# What a Bacterial DUF433 Protein Asks of an Antibody

Let us begin with the surface that the antibody covered. It joined two neighborhoods: strands and a loop that offered mostly greasy side chains, and helices where greasy and aromatic residues sat among charged ones. The target was a DUF433 domain-containing protein from Bacteria, and the binder was an antibody Fv, made of a heavy-chain domain (VH) and a light-chain domain (VL). Structures and outcomes alike were computed, not measured: a structure prediction model's own score for the interface was used to infer what each sequence change did. Whether any of these designs really binds is unknown.

Target sequence: MSIEIGTQAPPLQLDTDGVVRVGGTRVTLDSVVTAFSNGASAEEIVQQFPTLGLPDVYAVIAYYLGRQEEVERYLDSRREQAARIRADNETKSDQKGIRDRLMARREKGS

Starting Fv, VH then VL: VH: DVQLQESGPSLVKPSQTLSLTCSVTGDGSIVIAWSWIRKFPGNRLEYMGYVFLGALQKYNPSLKSRISITRDTSKNQYYLDLNSVTTEDTATYYCANLMLEYWGQGTLVTVSA VL: DIVLTQSPATLSVTPGNSVSLSCRASQSVENKLHWYQQKSHESPRLLIKAASTLMSGIPSRFSGSGSGTDFTLSINSVETEDFGMYFCQQTDEYQFTFGGGTKLEIK

This is the structural model for those sequences.
Amino acid sequence: MSIEIGTQAPPLQLDTDGVVRVGGTRVTLDSVVTAFSNGASAEEIVQQFPTLGLPDVYAVIAYYLGRQEEVERYLDSRREQAARIRADNETKSDQKGIRDRLMARREKGS
Amino acid sequence: DVQLQESGPSLVKPSQTLSLTCSVTGDGSIVIAWSWIRKFPGNRLEYMGYVFLGALQKYNPSLKSRISITRDTSKNQYYLDLNSVTTEDTATYYCANLMLEYWGQGTLVTVSA
Amino acid sequence: DIVLTQSPATLSVTPGNSVSLSCRASQSVENKLHWYQQKSHESPRLLIKAASTLMSGIPSRFSGSGSGTDFTLSINSVETEDFGMYFCQQTDEYQFTFGGGTKLEIK
């Protein structure tokens, strides 16, 4: 029997929408890294996200610290996705002009 | 836009290691996970595994003791190593992102004495 | 493992006619079913993700429907460029699996 240190995965799961979640919970990697970067201890992070186990939080922090460039690239892509969603919502909230455009098209098409 | 291209040998002898490289160009900021897929003769597709966040990997259980997928961040390259190959590993190998939106062109690898 | 069964294995069609391709899962995959096209000597191309979301650049004659275990890819007014292989894939549960494919060919 050998110890397979290199094959044991940290408690991170990637869903099909490209979101990384922690420990089988709905808590995102984003949330844990943000709290850690703002100075929270692992214990404080568990207090903020009580569905997390402390060992999982430490494992995520350790992984982040060992792979900062990769995790930050992931977090950057998440921020870009969120910015696109916000821009789309702002476009939808400006819906007053849609009726006017539809009316203009009917006048041109007739 | 992201482009992927596989490279490596087209012929490998049984019992050797098949080693392929996936080179990524373009806007890599939208790609967070990298996959290897193979297509056997007869049009059967098999998802081999992926790597994400640099070193987290998920492998097809049928390959778990033979497969390694790794990344070289400095070269923007991903690697497939498949150990102890047999003629049943003859297939066209593709790299792709996790969502399989971007595929390499594929490379045929023949395993033959 | 989740088995995806595609039917028919081969579908012969005259250009201009409409077709439907079936993919059935051995257990529910919710909407996490994706469709790919592969023409001869090309890489697979994602057509539809999440059962019904048409990918950018894919012609509107392609559509997807279904949820749970039964999924359909529909092509209205098939064009000559549409002939090739079509595969479904589930990503609800690892390991991700593909169907055996449907060959769409000219009648």

Residues are numbered sequentially along each chain, not by an antibody numbering scheme.

In the starting model, VH did most of the work. From CDR-H2, Tyr50 and Phe52 sat against target Leu14, and Phe52 also reached Val20. Leu53 lay against Val20, Val71 and Tyr74, while Leu56 covered Pro10, Leu12 and Tyr63. From CDR-H1, Ile32 met Tyr74. In the framework, VH Arg71 paired its positive charge with target Glu70, although target Arg73, also positive, was close by. VL contributed mainly Thr91 in CDR-L3, which rested on target Thr16. This was the first parent sequence, and each step below made one mutation in whichever parent was current.

## 1. VL Thr91 to Asn

The first mutation, Thr91 to Asn in CDR-L3, was computed to be unfavorable, so the parent sequence stayed as it was. Thr91 had packed against target Thr16. With Asn, the model did not settle on a placement firm enough to read contacts from. Asn is more polar than Thr and lacks its methyl group, which may have suited this small contact less well, but the model gave no direct view of the cause.

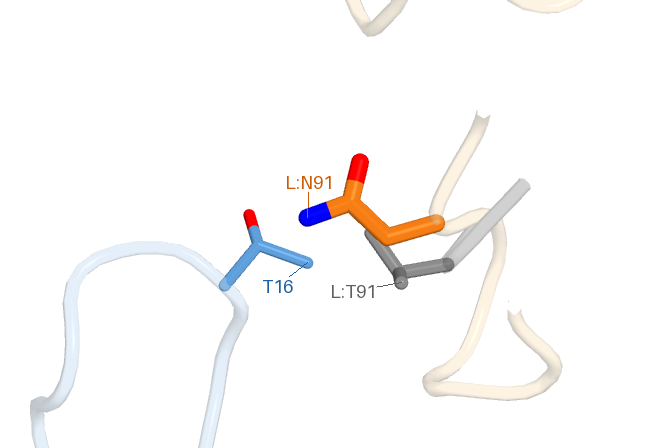
Close-up of VL Thr91 to Asn near target Thr16, with the old side chain in gray, the new one in orange and the target in blue. These views use one predicted model apiece and draw its polar contacts as dashes; the text goes by what most predictions agree on, which may be fewer bonds.

## 2. VH Leu53 to Thr

In CDR-H2, Leu53 to Thr underperformed the parent sequence in silico and was not carried forward. Leu53 had been packed among target Val20, Val71 and Tyr74, and its backbone had hydrogen-bonded to Tyr63. The Thr variant had no reliably predicted pose, so the fate of those contacts is unclear. A plausible reason is that Thr, shorter and more polar, offered less greasy surface to a largely hydrophobic site.

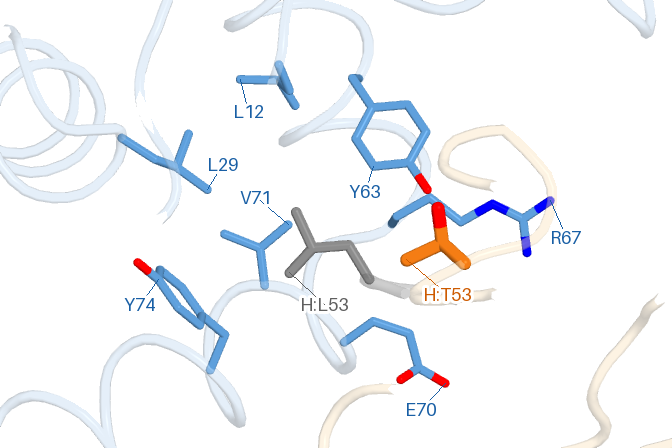
Close-up of VH Leu53 to Thr, with the variant laid onto the earlier design's pose, near target Leu12, Leu29, Tyr63, Arg67, Glu70, Val71 and Tyr74.

## 3. VH Tyr50 to Leu

Tyr50 to Leu, at the start of CDR-H2, outperformed the parent sequence in silico by a large margin and became the new parent. Both side chains packed on target Leu14, so the direct contact changed in character more than in partner: an aromatic ring with a hydroxyl gave way to a smaller, purely aliphatic group. That may have matched Leu14 better.

There were changes elsewhere too. VH Ser29 gained a hydrogen bond to target Glu80, Leu53 reached Leu29, and Ala55 met Arg67. In exchange, the packing of VH Met99 and VL Thr91 on Thr16 was lost. How much each shift mattered cannot be separated.

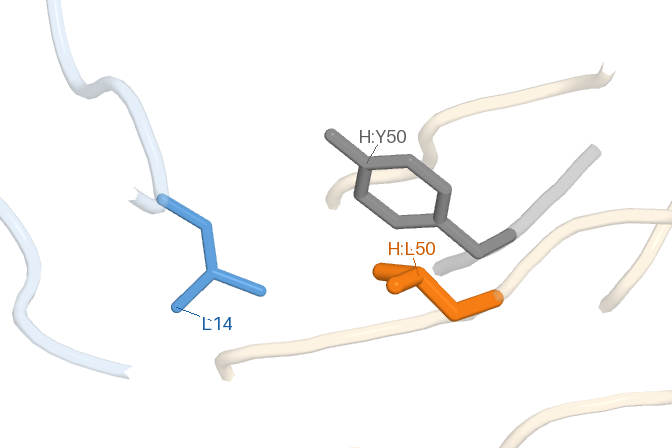
Close-up of VH Tyr50 to Leu beside target Leu14.

## 4. VH Leu53 to Phe

On this new parent, Leu53 to Phe was computed to be unfavorable, and the parent was kept. Yet Phe53 held every contact that Leu53 had made, with Val20, Leu29, Tyr63, Val71 and Tyr74, and added Glu70. Its backbone still bonded to Tyr63 and now also to Arg67, while the backbone of VH Gly54 bonded to Glu70.

The losses lay around it: Ser29 let go of Glu80, Ala55 of Arg67, and Leu56 of Leu12. One inference is that the bulkier ring was accommodated only at its neighbors' expense. A longer list of contacts did not mean a better prediction.

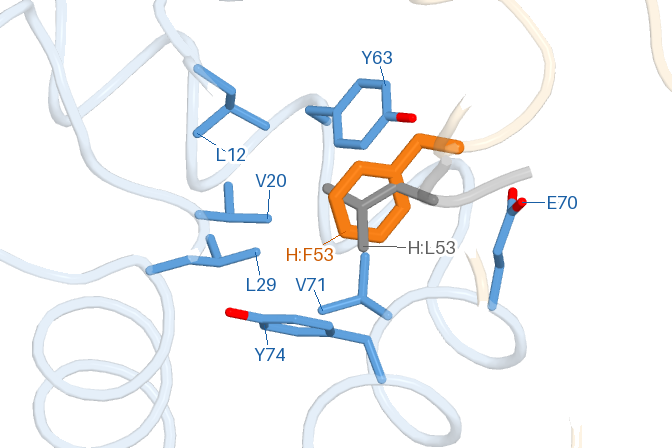
Close-up of VH Leu53 to Phe near target Leu12, Val20, Leu29, Tyr63, Glu70, Val71 and Tyr74.

## 5. VH Ala33 to Ile

Ala33 to Ile, in CDR-H1, outperformed the parent sequence in silico and replaced it. The gain was plain, though smaller in rank than that of Tyr50 to Leu. Ala33 had come only just within reach of target Leu14. Ile33 packed properly on Leu14 and on Gly18 as well. The likely reason is simple: a larger aliphatic side chain filled space beside a greasy residue that the small methyl group of Ala had left mostly uncovered.

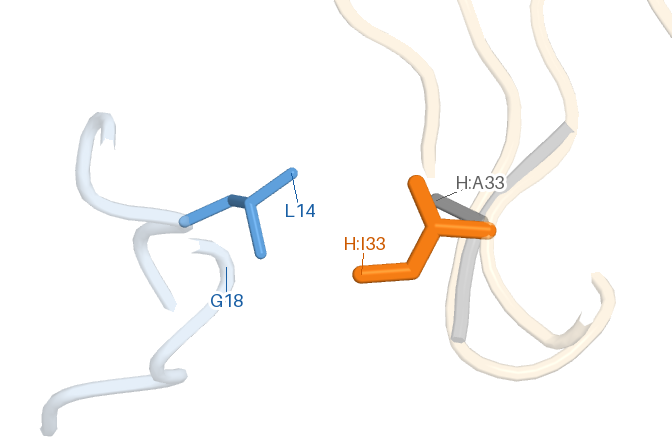
Close-up of VH Ala33 to Ile beside target Leu14 and Gly18.

## 6. VH Ala55 to Asp

Ala55 to Asp, in CDR-H2, made no real difference by computation, and the parent sequence was retained. On paper the new contacts looked attractive. Ala55 had only packed on target Arg67, whereas Asp55 formed a salt bridge with Arg67 and a hydrogen bond to Tyr63. Opposite charges do attract, but they must also give up water to meet, and that cost may have cancelled the benefit here.

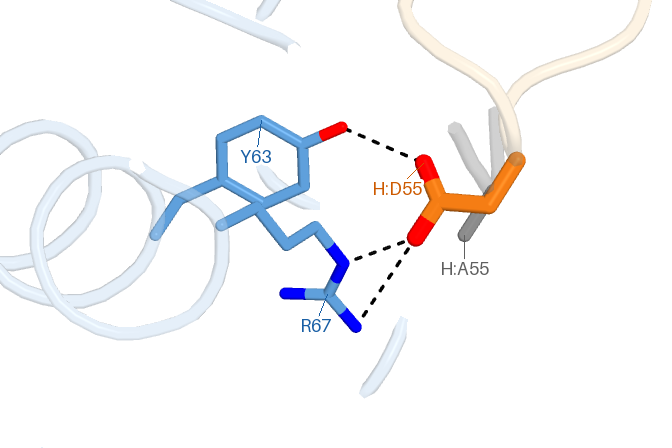
Close-up of VH Ala55 to Asp near target Tyr63 and Arg67.

## 7. VH Phe52 to Leu

Phe52 to Leu, in the middle of CDR-H2, was computed to be highly unfavorable, and the parent stood. Phe52 had packed on target Leu14 and Val20; Leu52 kept Leu14, lost Val20 and touched Tyr74 instead. Nearby, Ile33 lost Leu14, Leu53 lost Leu29, and Ala55 lost Arg67. Leu53 and Gly54 did gain backbone hydrogen bonds to Glu70, without rescuing the score. Leu is greasy too, so the inference is that the size of the aromatic ring mattered at this position.

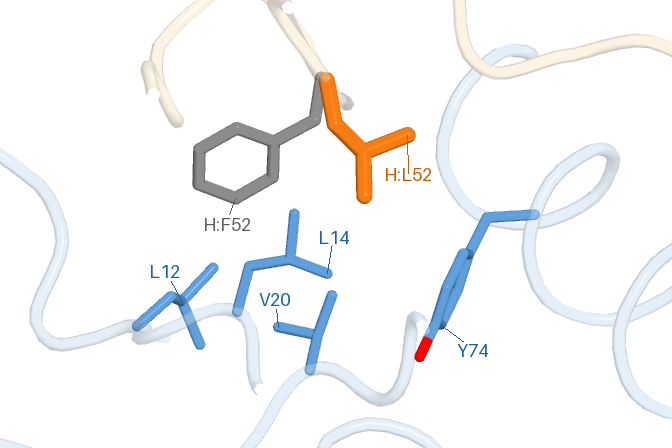
Close-up of VH Phe52 to Leu near target Leu12, Leu14, Val20 and Tyr74.

## 8. VH Ile32 to Leu

In CDR-H1, Ile32 to Leu underperformed the parent sequence in silico and was set aside. The two side chains have the same atoms in a different branching pattern. Ile32 had packed on target Arg73, Tyr74 and Ser77; Leu32 kept the first two and lost Ser77. The difference in shape probably explains the lost contact, and perhaps the lower rank.

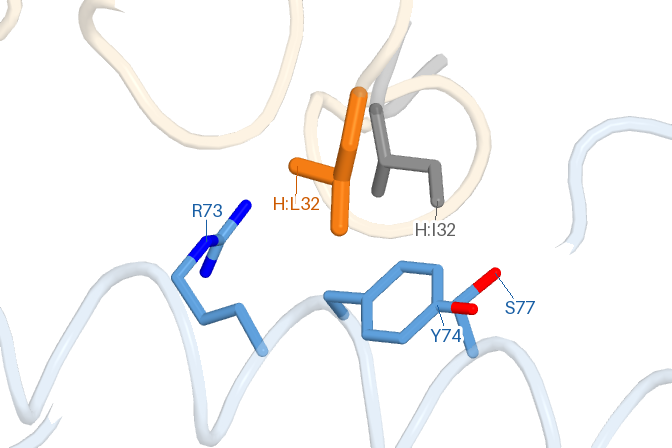
Close-up of VH Ile32 to Leu near target Arg73, Tyr74 and Ser77.

## 9. VH Leu53 to Phe, with Ile33 present

Leu53 to Phe came up again, now in a parent carrying both Leu50 and Ile33. It was computed to be highly unfavorable, a larger drop than before, and Leu53 remained. Phe53 kept target Val20, Leu29, Tyr63 and Tyr74, along with the backbone bond to Tyr63, and gained Glu70, but it lost Val71. Around it, Ile33 lost Gly18, Ala55 lost Arg67, and Leu56 lost Tyr63. As before, the extra bulk seems to have come at the neighbors' expense.

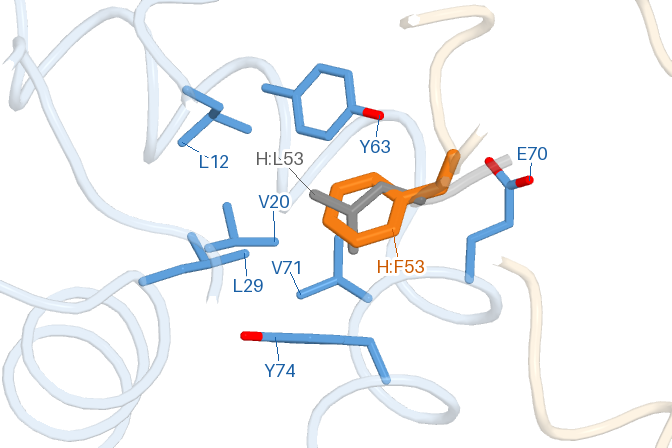
Close-up of VH Leu53 to Phe in the later parent, near target Leu12, Val20, Leu29, Tyr63, Glu70, Val71 and Tyr74.

## 10. VH Trp34 to Val

Trp34 to Val, in CDR-H1, came out level with the parent sequence, which was therefore left unchanged. Trp34 had packed on target Arg73, while Val34 had no steady contact with the target. Ile33 also lost Gly18, but the backbone of VH Val31 gained a hydrogen bond to Arg73. That new bond may have offset the losses. In any case, the large ring of Trp34 appeared dispensable to the score.

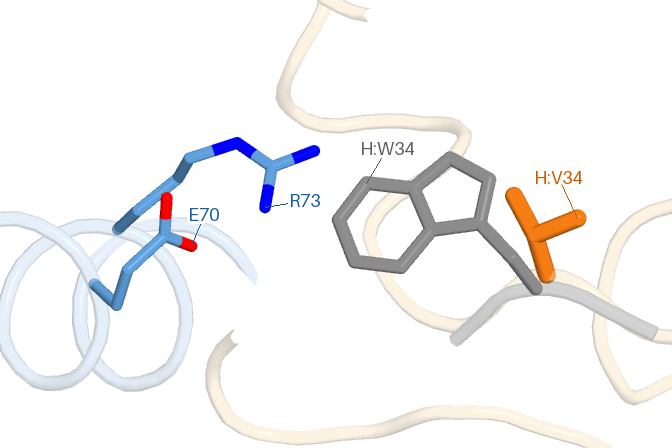
Close-up of VH Trp34 to Val near target Glu70 and Arg73.

## 11. VH Leu53 to Tyr

Leu53 to Tyr fared much worse than the parent sequence in silico, and Leu53 was kept. The Leu side chain had been surrounded by target Val20, Leu29, Tyr63, Val71 and Tyr74. For Tyr53 no dependable pose emerged, so its contacts cannot be compared. Tyr is both bulkier than Leu and more polar at its tip, and either property could have been a poor match for this spot.

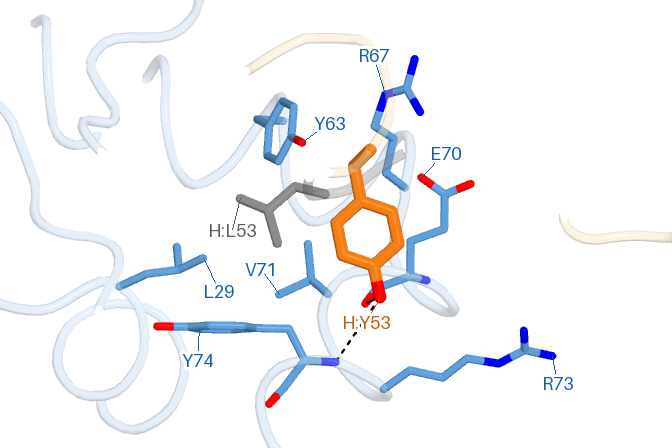
Close-up of VH Leu53 to Tyr near target Leu29, Tyr63, Arg67, Glu70, Val71, Arg73 and Tyr74.

## 12. VL Tyr94 to Thr

Over on the light chain, Tyr94 to Thr in CDR-L3 was computed to be unfavorable and was not adopted. The Tyr94 side chain had hydrogen-bonded to the backbone of target Asp15 and packed on Thr16. Thr94 only grazed Leu14 and Thr16, and VL Lys32 lost its salt bridge with Asp17. The smaller side chain probably could not cover the same stretch of loop.

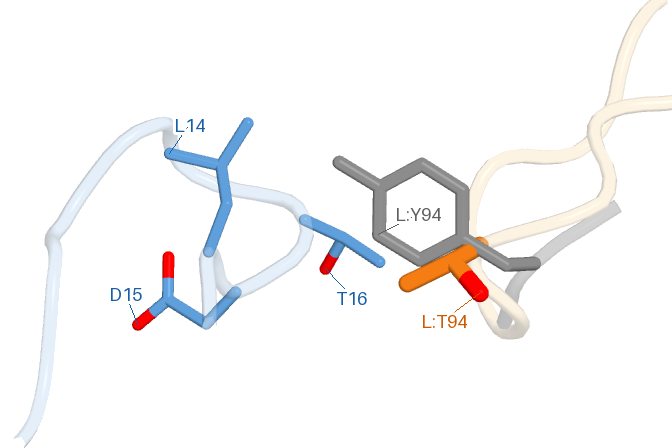
Close-up of VL Tyr94 to Thr near target Leu14, Asp15 and Thr16.

## 13. VH Phe52 to Val

Phe52 to Val was computed to be highly unfavorable, and the parent sequence kept its Phe. That ring had packed on target Leu14 and Val20. The Val variant gave no trustworthy pose, so the contacts themselves explain little. The outcome does agree with Phe52 to Leu: a smaller aliphatic group seems a poor substitute for the ring.

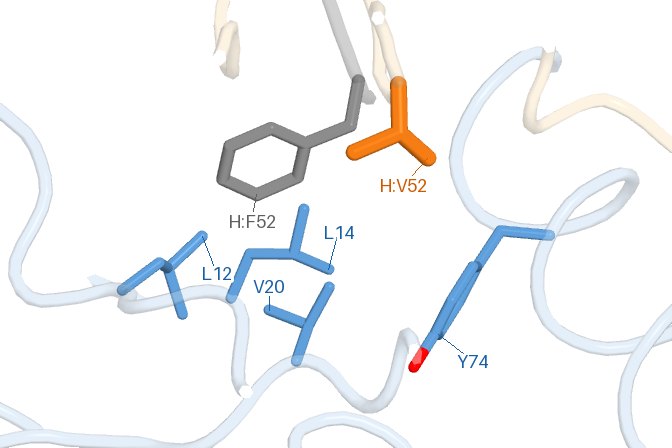
Close-up of VH Phe52 to Val near target Leu12, Leu14, Val20 and Tyr74.

## 14. VL Thr91 to Asn, in the later parent

Thr91 to Asn returned in the later parent and underperformed by a wide margin in silico, so Thr91 stayed. In this parent, the backbone of Thr91 hydrogen-bonded to target Thr16; Asn91 hardly met that residue. VL Phe96 also lost Thr16, VH Ile33 lost Gly18, and VH Thr73 lost Glu70, while VL Tyr94 gained Leu14. Asn's greater polarity may again have been the problem, though the scattered losses leave the cause uncertain.

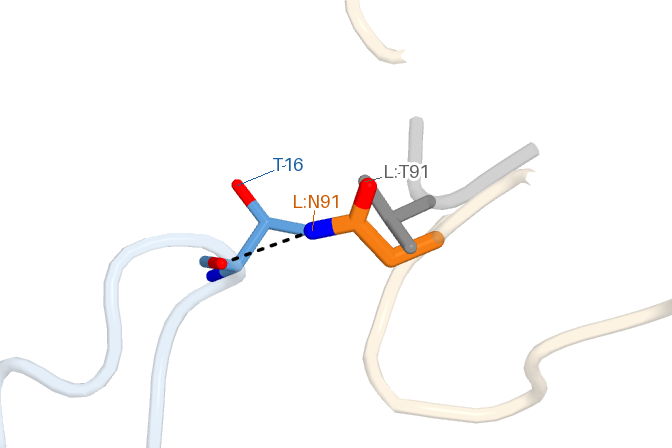
Close-up of VL Thr91 to Asn in the later parent, beside target Thr16.

## 15. VL Tyr94 to Trp

Tyr94 to Trp was neither favorable nor unfavorable by computation, and the parent sequence was unchanged. Tyr94 had bonded through its side chain to the backbone of target Asp15 and packed on Thr16. Trp94 bonded to the backbone of Leu14 instead, and packed on Leu14, Asp15 and Thr16. Both are large aromatics that can also form hydrogen bonds, which probably explains why one could stand in for the other.

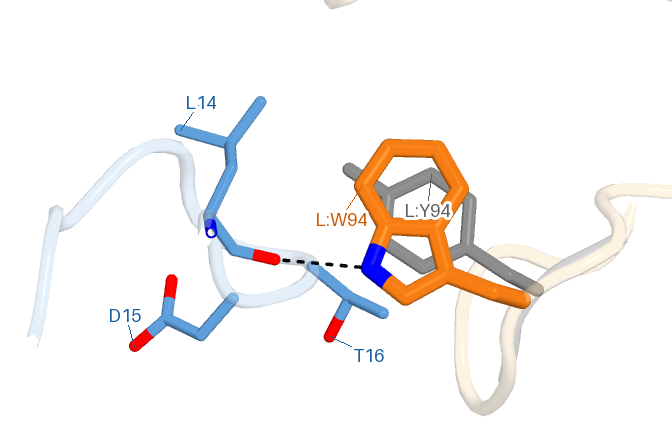
Close-up of VL Tyr94 to Trp near target Leu14, Asp15 and Thr16.

## 16. VH Leu56 to Val

Leu56 to Val, late in CDR-H2, was computed to be highly unfavorable, and Leu56 was retained. It had packed on target Pro10, Leu12 and Tyr63. The Val variant lacked a clear predicted pose. Val is just as greasy but shorter, so reach is the likeliest difference, though the model could not show it.

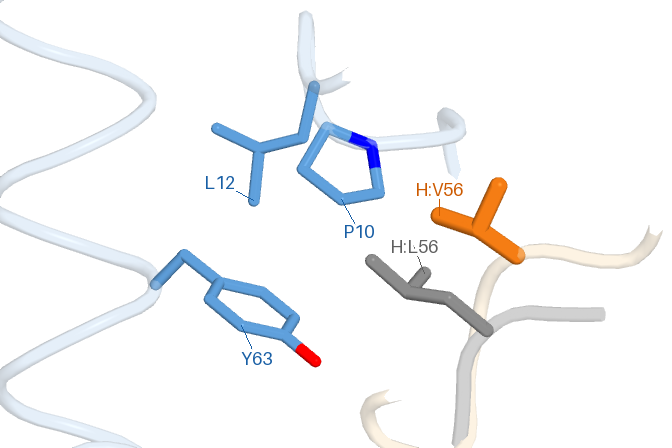
Close-up of VH Leu56 to Val near target Pro10, Leu12 and Tyr63.

## 17. VL Asp92 to Glu

Asp92 to Glu, in CDR-L3, matched the parent sequence in silico and was not carried forward. Both side chains merely skirted target Thr16. The charge was the same and Glu is only slightly longer, so with so little contact at stake, a flat result is unsurprising.

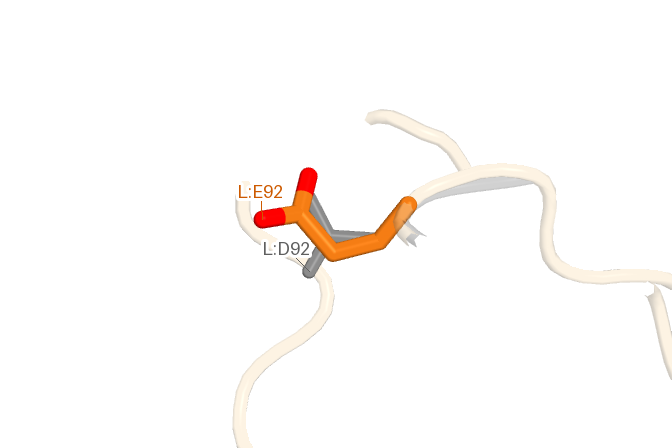
Close-up of VL Asp92 to Glu, with no target residue close enough to be drawn.

## The design that remained

The best design was the parent sequence from step 5, which differed from the start by two VH mutations, Tyr50 to Leu and Ala33 to Ile. Together they outperformed the starting design by a large margin in silico, and the final interface was predicted with confidence.

Final Fv, VH then VL: VH: DVQLQESGPSLVKPSQTLSLTCSVTGDGSIVIIWSWIRKFPGNRLEYMGLVFLGALQKYNPSLKSRISITRDTSKNQYYLDLNSVTTEDTATYYCANLMLEYWGQGTLVTVSA VL: DIVLTQSPATLSVTPGNSVSLSCRASQSVENKLHWYQQKSHESPRLLIKAASTLMSGIPSRFSGSGSGTDFTLSINSVETEDFGMYFCQQTDEYQFTFGGGTKLEIK

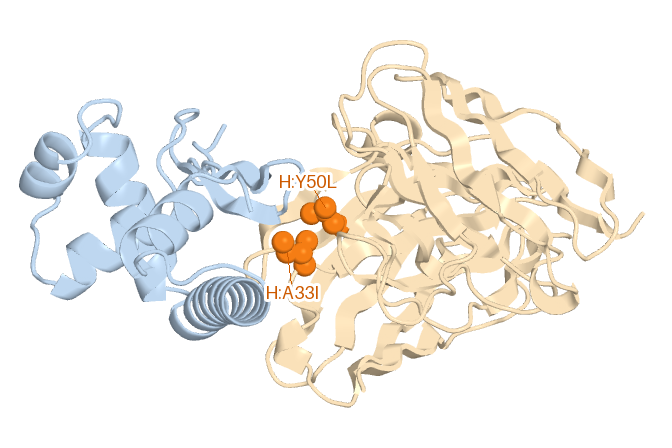
The whole final complex, with the target in pale blue, the binder in pale orange and the side chains that differ from the start as orange spheres.

## What this target wants from a binder

The predictions favored a greasy, closely fitted VH surface. Beside target Leu14, they favored aliphatic side chains at positions 50 and 33: Leu over Tyr, and Ile over Ala. Position 52 called for Phe, since both Leu and Val scored far worse. Position 53 called for Leu: Thr, Phe and Tyr all lost ground, so neither a small polar group nor a bulky ring is advisable among Val20, Leu29, Tyr63, Val71 and Tyr74. Leu56 and Ile32 also looked sensitive to shape, although only one replacement was tried at each.

On VL, position 94 favored a large aromatic, Tyr or Trp, over Thr, and position 91 favored Thr over Asn in both parents. Positions 34 and 55 of VH and 92 of VL tolerated the single change tried at each, which makes them reasonable places to vary.

Charge deserves care. VH Arg71 was modelled in a salt bridge with target Glu70, and VL Lys32 in one with Asp17, but neither was mutated directly. The salt bridge added at position 55 brought no computed gain. For this target, the predictions favor fitting the greasy contacts first, and not judging a mutation by how many contacts it adds.